Q: The target is a bacterial carrier domain-containing protein.

Target sequence: MSGAVDFEDVVFRAIDRVNELLPDSSALAKRADEPLAAVGSKLDSMGIVNLIVAVEEEVIRQCGAQISLADMRGNEANDPLETVGSLIDHLANTLHCT

Starting binder sequence: QKKKKKKRRYRRFLLRVMVRMYRRFALRPVESEEELEEIYEAPFEEFEEELEKFKAEEEDIDEEEEKEIKKFFRNFLKNLMKLLRRERRKRRRQ

Modelled complex:
């Protein structure tokens, strides 16, 4: 019960960090279907990089694991960077943190 | 299908290089304008080396695709240089 990492919280905190750099009209929503790298995304190249870095840092903070989202291979159905939900699912499926 | 898979692969290539450059340069202070000019060259040189490795592994990248990859990276580098100049000016005022 206690001590388990909540990867939704990991990603939502990273989104807060990215949104600090975005105008309110371009802020990312904390919803599973919010596009990140998929079509319709509000992020440009710098925004995507900021998000990746923020997530990686938050994983270190909450989990102690060092990961590289840019080097991770998703399978054909599970590109981890398409949406907020796919990213959360990817982290939860690949990381075992206590 | 094949085009989507290839587009996903070169997107990953771009992200890997861009995240590396961001961590190396955006999170560290730049002390001089001369250093800024060198920082522009080093990321571009590394990008071109990585692009040649990627092209060797991915045989069907055409000229249009390579052009889009380079354009995307140049835009990222321009924004990175803008960030580094802003950070240098901020430190100089202090």
């Amino acid at each position: 019960m206690s001590g388990a990492v909540d990867f939704e919280d990991v990603v939502f905190r990273a989104i807060d960090r990215v949104n600090e750099l975005l105008p309110d009209s371009s802020a990312l929503a904390k919803r599973a279907d919010e596009p990140l790298a998929a079509v319709g995304s509000k992020l440009d190249s710098m925004g995507i990089v900021n998000l990746i870095v923020a997530v990686e840092e938050e994983v270190i903070r909450q989990c102690g694991a060092q990961i590289s989202l840019a080097d991770m291979r998703g399978n054909e159905a599970n590109d981890p960077l398409e949406t907020v939900g796919s990213l959360i699912d990817h982290l939860a499926n690949t990381l075992h943190c206590t | 299908q094949k085009k989507k898979k290839k587009k996903r692969r070169y997107r990953r290539f771009l992200l890997r290089v861009m995240v590396r450059m961001y961590r190396r340069f955006a999170l560290r202070p730049v002390e001089s304008e001369e250093e800024l000019e060198e920082i522009y060259e080093a990321p571009f040189e590394e990008f071109e080396e990585e692009l040649e490795k990627f092209k060797a592994e991915e045989e069907d990248i055409d000229e249009e695709e390579e052009k889009e990859i380079k354009k995307f990276f140049r835009n990222f580098l321009k924004n990175l240089m803008k960030l580094l100049r802003r950070e240098r000016r901020k430190r100089r005022r202090q």

A: All structures and effects on binding here are computational predictions, not measurements.

Q: The first candidate is L80R. In the binder's third helix, L80 rests against target M46. What happens with arginine there?

A: It ranks far worse than the starting design, which is kept. The binder can no longer be placed reliably on the target, so there are no new contacts to interpret. A charged group is probably a poor substitute for leucine beside a nonpolar methionine.

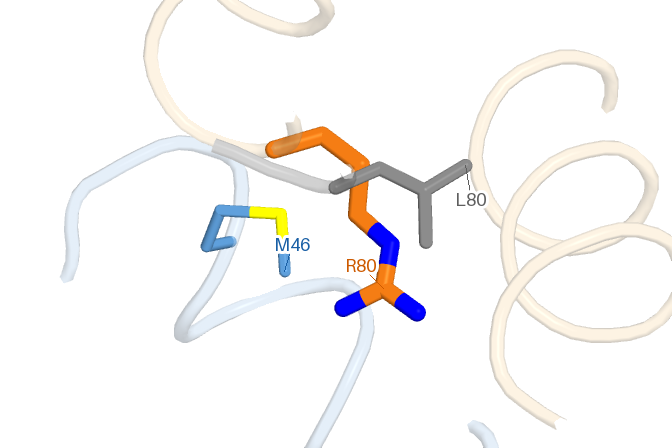
L80R is shown near target M46, with the old side chain gray, the new one orange and the target residue blue. In every panel, a dashed line is a polar contact in that particular model; some don't hold up in repeat predictions, and the text doesn't count them.

Q: Binder R12, in the first helix, lies against target R73. How does R12Y fare?

A: Predicted binding is stronger, making this the best design so far. The tyrosine contacts target M72, R73, G74, D79 and L81, and hydrogen-bonds to D79 and the L81 backbone. Its ring plausibly fills this loop better while its hydroxyl anchors it. Nearby, binder R8 gains contact with target G74 and binder V19 with target A70, although binder R16 loses its salt bridge to target D71 and sits near the similarly charged target R73.

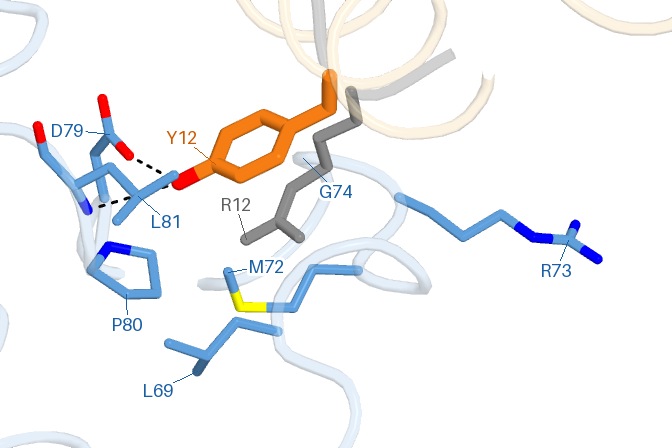
R12Y is shown with target M72, R73, G74, D79 and L81.

Q: With Y12 carried forward, what about L15M? Binder L15 touches target I48 and I52.

A: It ranks about the same, so leucine stays. Methionine keeps both contacts and also reaches target L81, suggesting that either nonpolar side chain suits this patch.

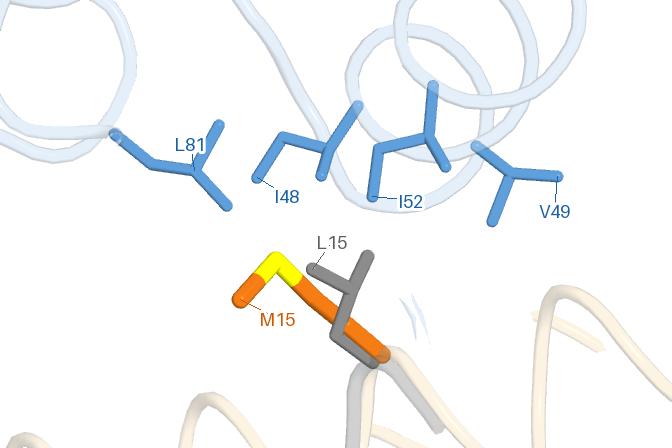
L15M is shown among target I48, V49, I52 and L81.

Q: Next is R9S+F72Y. Binder R9 only grazes target R73, G74 and N75, while binder F72 sits against target S45. What is the effect?

A: The predicted effect is neutral, and neither mutation is kept. Serine brushes target R73, and tyrosine still meets target S45. The pair seems to preserve the ring contact while giving up little.

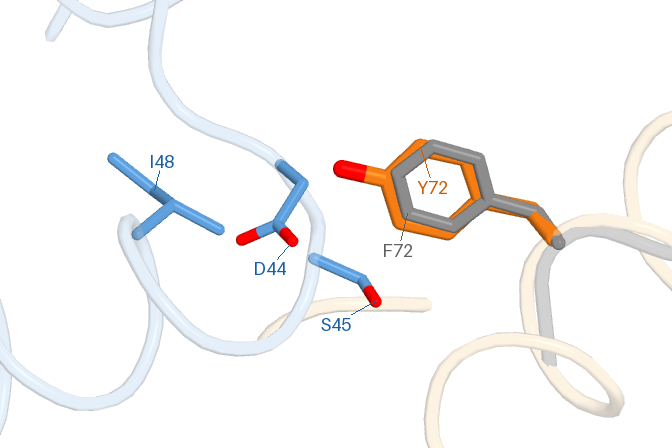
F72Y is shown beside target D44, S45 and I48.

Q: Binder M18 contacts target V49, and binder Y22 covers target M46, V49 and V53 while hydrogen-bonding to N50. What does M18W+Y22H do?

A: It brings a large predicted loss and is dropped. No dependable bound arrangement emerges. Tryptophan may be too bulky, and histidine may cover the nonpolar surface less well, but their effects cannot be separated.

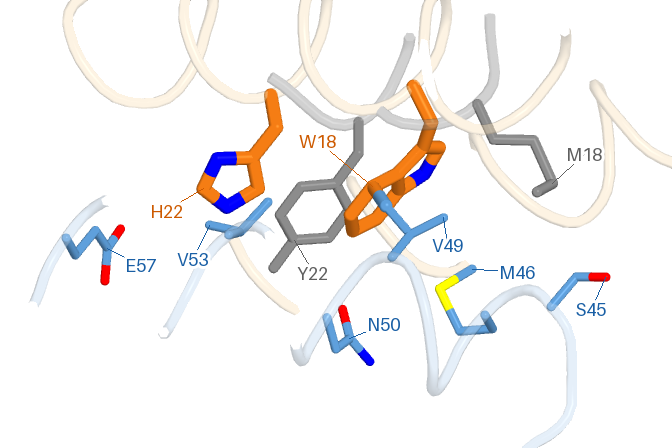
M18W+Y22H is shown with target S45, M46, V49, N50 and V53.

Q: And R8Y+R23V? Binder R8 touches target G74 and D79 and hydrogen-bonds to the backbone of G74 and E76. Binder R23 meets target V53 and forms a salt bridge with E56.

A: This candidate is far inferior by the score, so both arginines stay. Binder Y8 touches target D79 but lacks the backbone hydrogen bonds, and binder V23 makes no lasting contact. Binder L15 does gain target A70. Losing the polar links at either mutated position could explain the result.

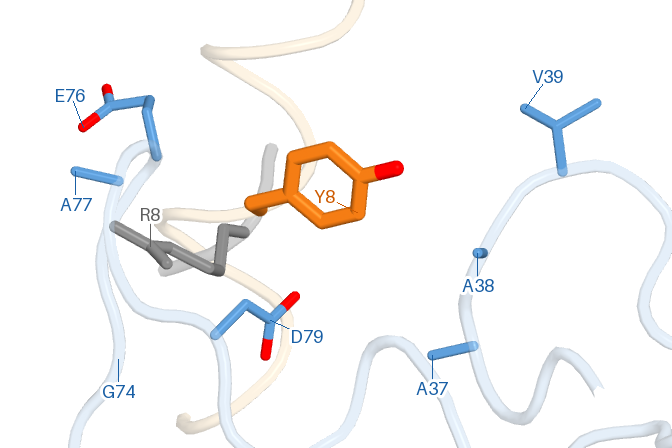
R8Y is shown near target G74, E76, A77 and D79.

Q: R8V+Y12R changes that same R8 along with binder Y12, which lies in the target loop from M72 to L81. How does it compare?

A: It ranks worse than the best design so far and is set aside. Valine only skims target E76 and D79. Binder R12 hydrogen-bonds to the target M72 backbone, and binder R16 gains contact with target D71. A looser hold on the loop is the likely cause, with each mutation's share unknown.

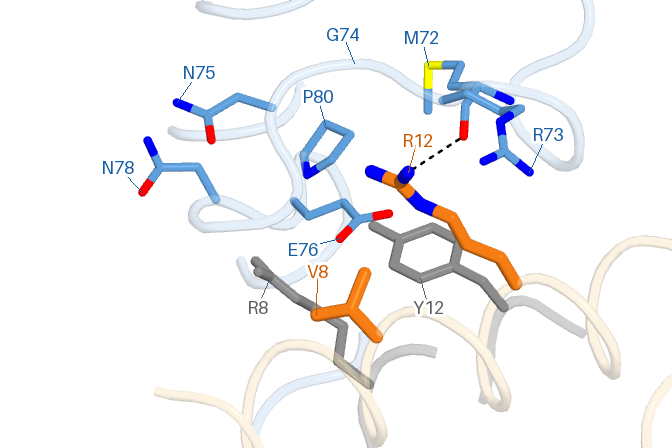
R8V+Y12R is shown with target M72, R73, G74 and E76.

Q: In the third helix, binder F76 presses against target S45, M46 and V49. What comes of F76L?

A: Predicted binding is much weaker, so phenylalanine remains. Leucine reaches only target S45, while binder M18 loses target V49 and binder F72 loses target S45. The larger ring appears both to cover this patch and to support its neighbors.

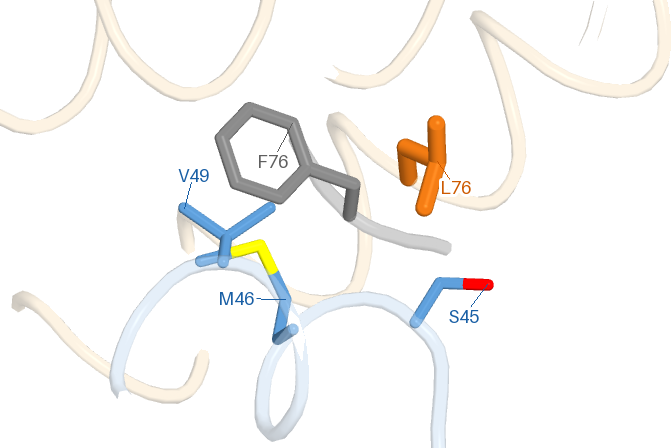
F76L is shown beside target S45, M46 and V49.

Q: Binder P43, in the second helix, has no stable contact with the target. What about P43L?

A: This is a predicted gain, and the candidate becomes the best design so far. Leucine makes no stable target contact either, so the contacts do not explain it. Replacing proline may favor a more regular helix.

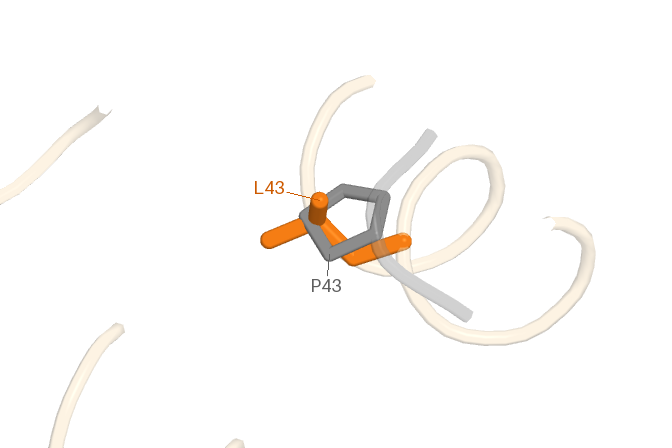
P43L is shown with no target residue close enough to draw.

Q: With L43 in place, how does Y12R fare alone? Binder Y12 contacts target M72, R73, G74 and L81 and hydrogen-bonds to D79.

A: The predicted effect is negative, and tyrosine stays. Arginine makes only glancing contact with target A70, M72 and G74, and binder R8 no longer rests on G74. New links from binder K5 to target E76 and from binder R11 to the target A37 backbone do not compensate. This supports the idea that tyrosine fits the loop better.

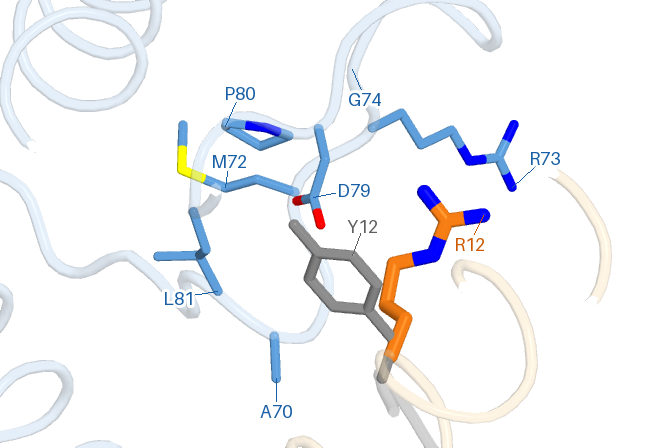
Y12R is shown with target A70, M72, R73, G74, D79 and L81.

Q: Binder R11 touches target A37 and forms a salt bridge with target D79. What follows from R11E?

A: It is inferior by the score and is not kept. Glutamate loses the salt bridge and hardly reaches target A37, though binder Y12 and R16 gain contacts in the target loop. Placing a negative charge near target D79 is probably unfavorable.

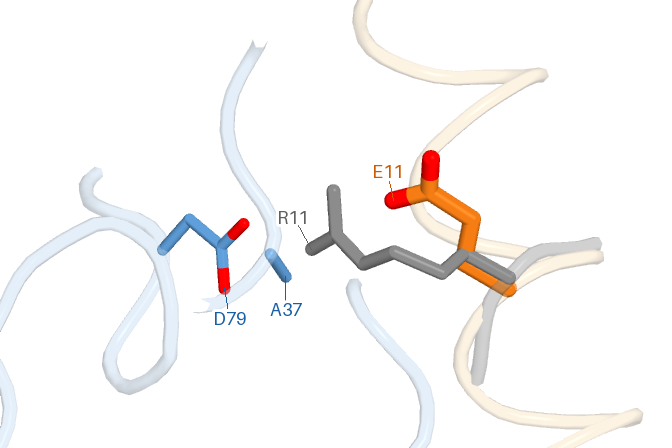
R11E is shown near target A37 and D79.

Q: Binder V19 nestles against target V49, I52 and A70, and binder N79 against target M46. How does V19A+N79D rank?

A: It ranks far worse, and both mutations are discarded. Alanine only brushes target V49 and A70. The new aspartate keeps the M46 contact but lies close to the negatively charged target D44. Lost nonpolar contact, charge repulsion or both could be responsible.

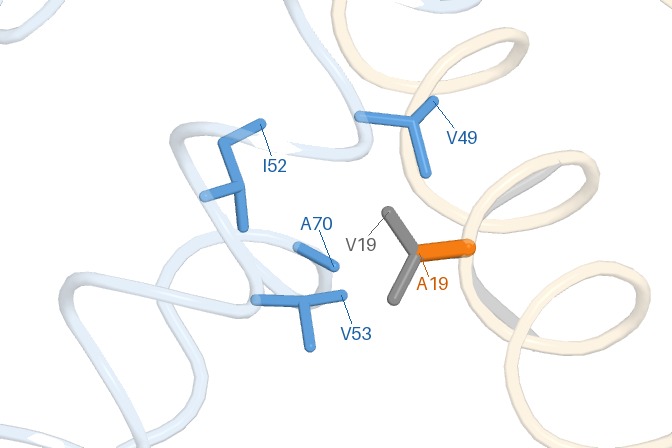
V19A is shown among target V49, I52, V53 and A70.

Q: What about F25V? Binder F25, in the first helix, makes no persistent target contact.

A: Predicted binding is essentially unchanged, and F25 stays. Valine does not engage the target either, which may explain the tolerance.

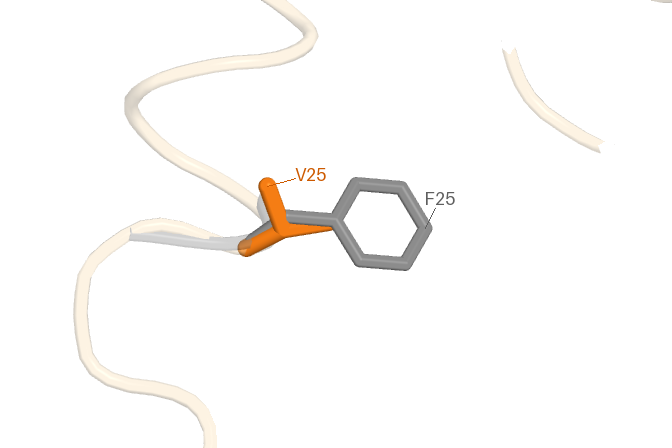
F25V is shown with no target residue in drawing range.

Q: In Q1S+R11F, binder Q1 has no regular target partner, while binder R11 has its contact with target A37 and salt bridge to D79. What is the result?

A: The pair is superior by the score and gives the new best design so far. Serine has no regular partner either. Phenylalanine lies against target A37 without the salt bridge, and binder L15 gains contact with target A70. A nonpolar ring may suit this edge of the interface, but neither mutation is tested alone, so the credit belongs to the pair.

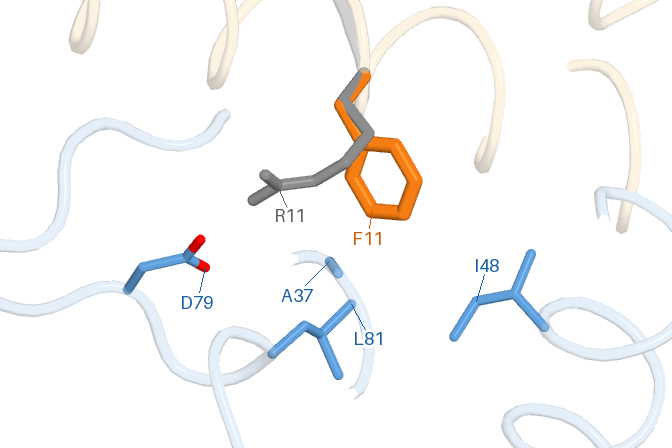
R11F is shown with target A37, I48, D79 and L81.

Q: With S1 and F11 carried forward, what does R92Q do? Binder R92, late in the third helix, has no consistent target contact.

A: There is no clear predicted gain or loss, so arginine is retained. Glutamine also finds no partner, suggesting that this charge matters little to the interface.

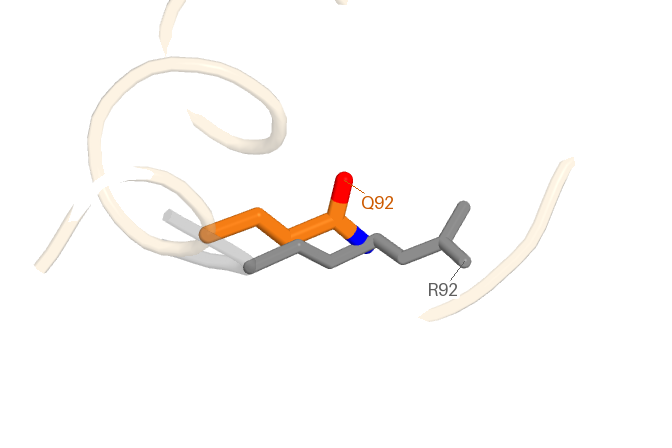
R92Q is shown with no target residue near enough to include.

Q: Binder M18 now touches target S45 and V49. How does M18F fare?

A: The predicted effect is strongly negative, and methionine stays. Phenylalanine meets the same residues, and binder L80 gains contact with target M46. However, binder L15 loses target I48 and A70, and binder F72 loses its backbone hydrogen bond to target S45. The rigid ring probably displaces neighbors where flexible methionine fits.

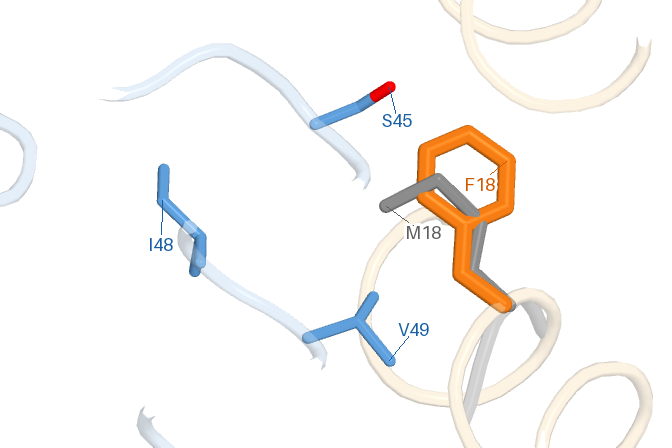
M18F is shown beside target S45, I48 and V49.

Q: Binder K4, early in the first helix, makes no sustained target contact. What about K4E?

A: It ranks about level with the best design so far and is not adopted. Glutamate makes no sustained contact either, so the charge reversal probably has little to act on.

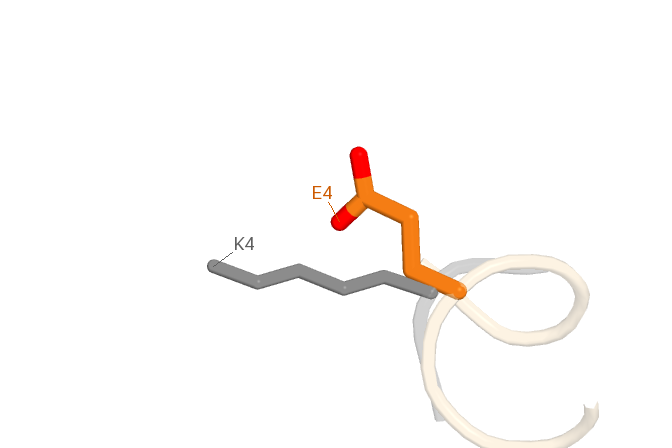
K4E is shown with no target residue close enough to appear.

Q: Which design is best overall?

A: The one carrying Q1S+R11F+R12Y+P43L, which ranks far better than the start and has a confidently predicted interface.

Final sequence: SKKKKKKRRYFYFLLRVMVRMYRRFALRPVESEEELEEIYEALFEEFEEELEKFKAEEEDIDEEEEKEIKKFFRNFLKNLMKLLRRERRKRRRQ

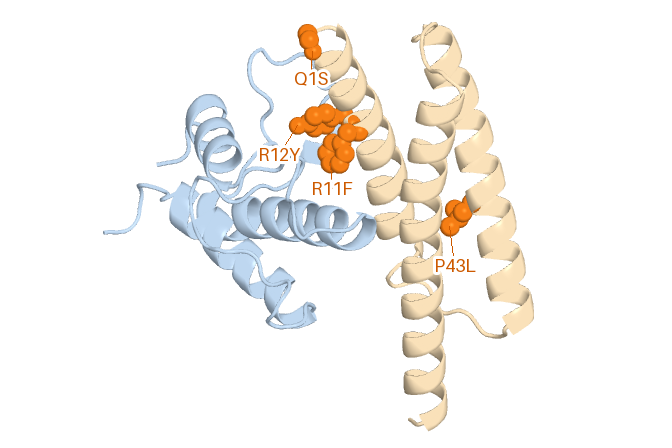
The final complex is shown with the target pale blue, the binder pale orange and the side chains that differ from the start as orange spheres.

Q: What does this target want from a binder?

A: The predictions favor a close nonpolar fit over target M46, I48, V49, I52, V53 and A70, supplied by binder L15, M18, V19, Y22 and F76. Binder position 15 accepts leucine or methionine, 18 prefers flexible methionine to a ring, and 76 prefers phenylalanine to leucine. Binder F72, N75 and F76 add hydrogen bonds to target S45.

At the target loop from M72 to L81, the clearest preference is for binder Y12, which combines a broad ring with hydrogen bonding. Phenylalanine at binder position 11 is favored together with S1, and away from the interface leucine is favored over proline at 43. Arginines supply polar links, from binder R8 to the target E76 backbone, binder R20 to target D71 and binder R23 to target E56.

The predictions disfavor glutamate at binder position 11 and arginine at 80. They also argue against M18W+Y22H, R8Y+R23V and V19A+N79D, although that evidence applies to each pair as a whole.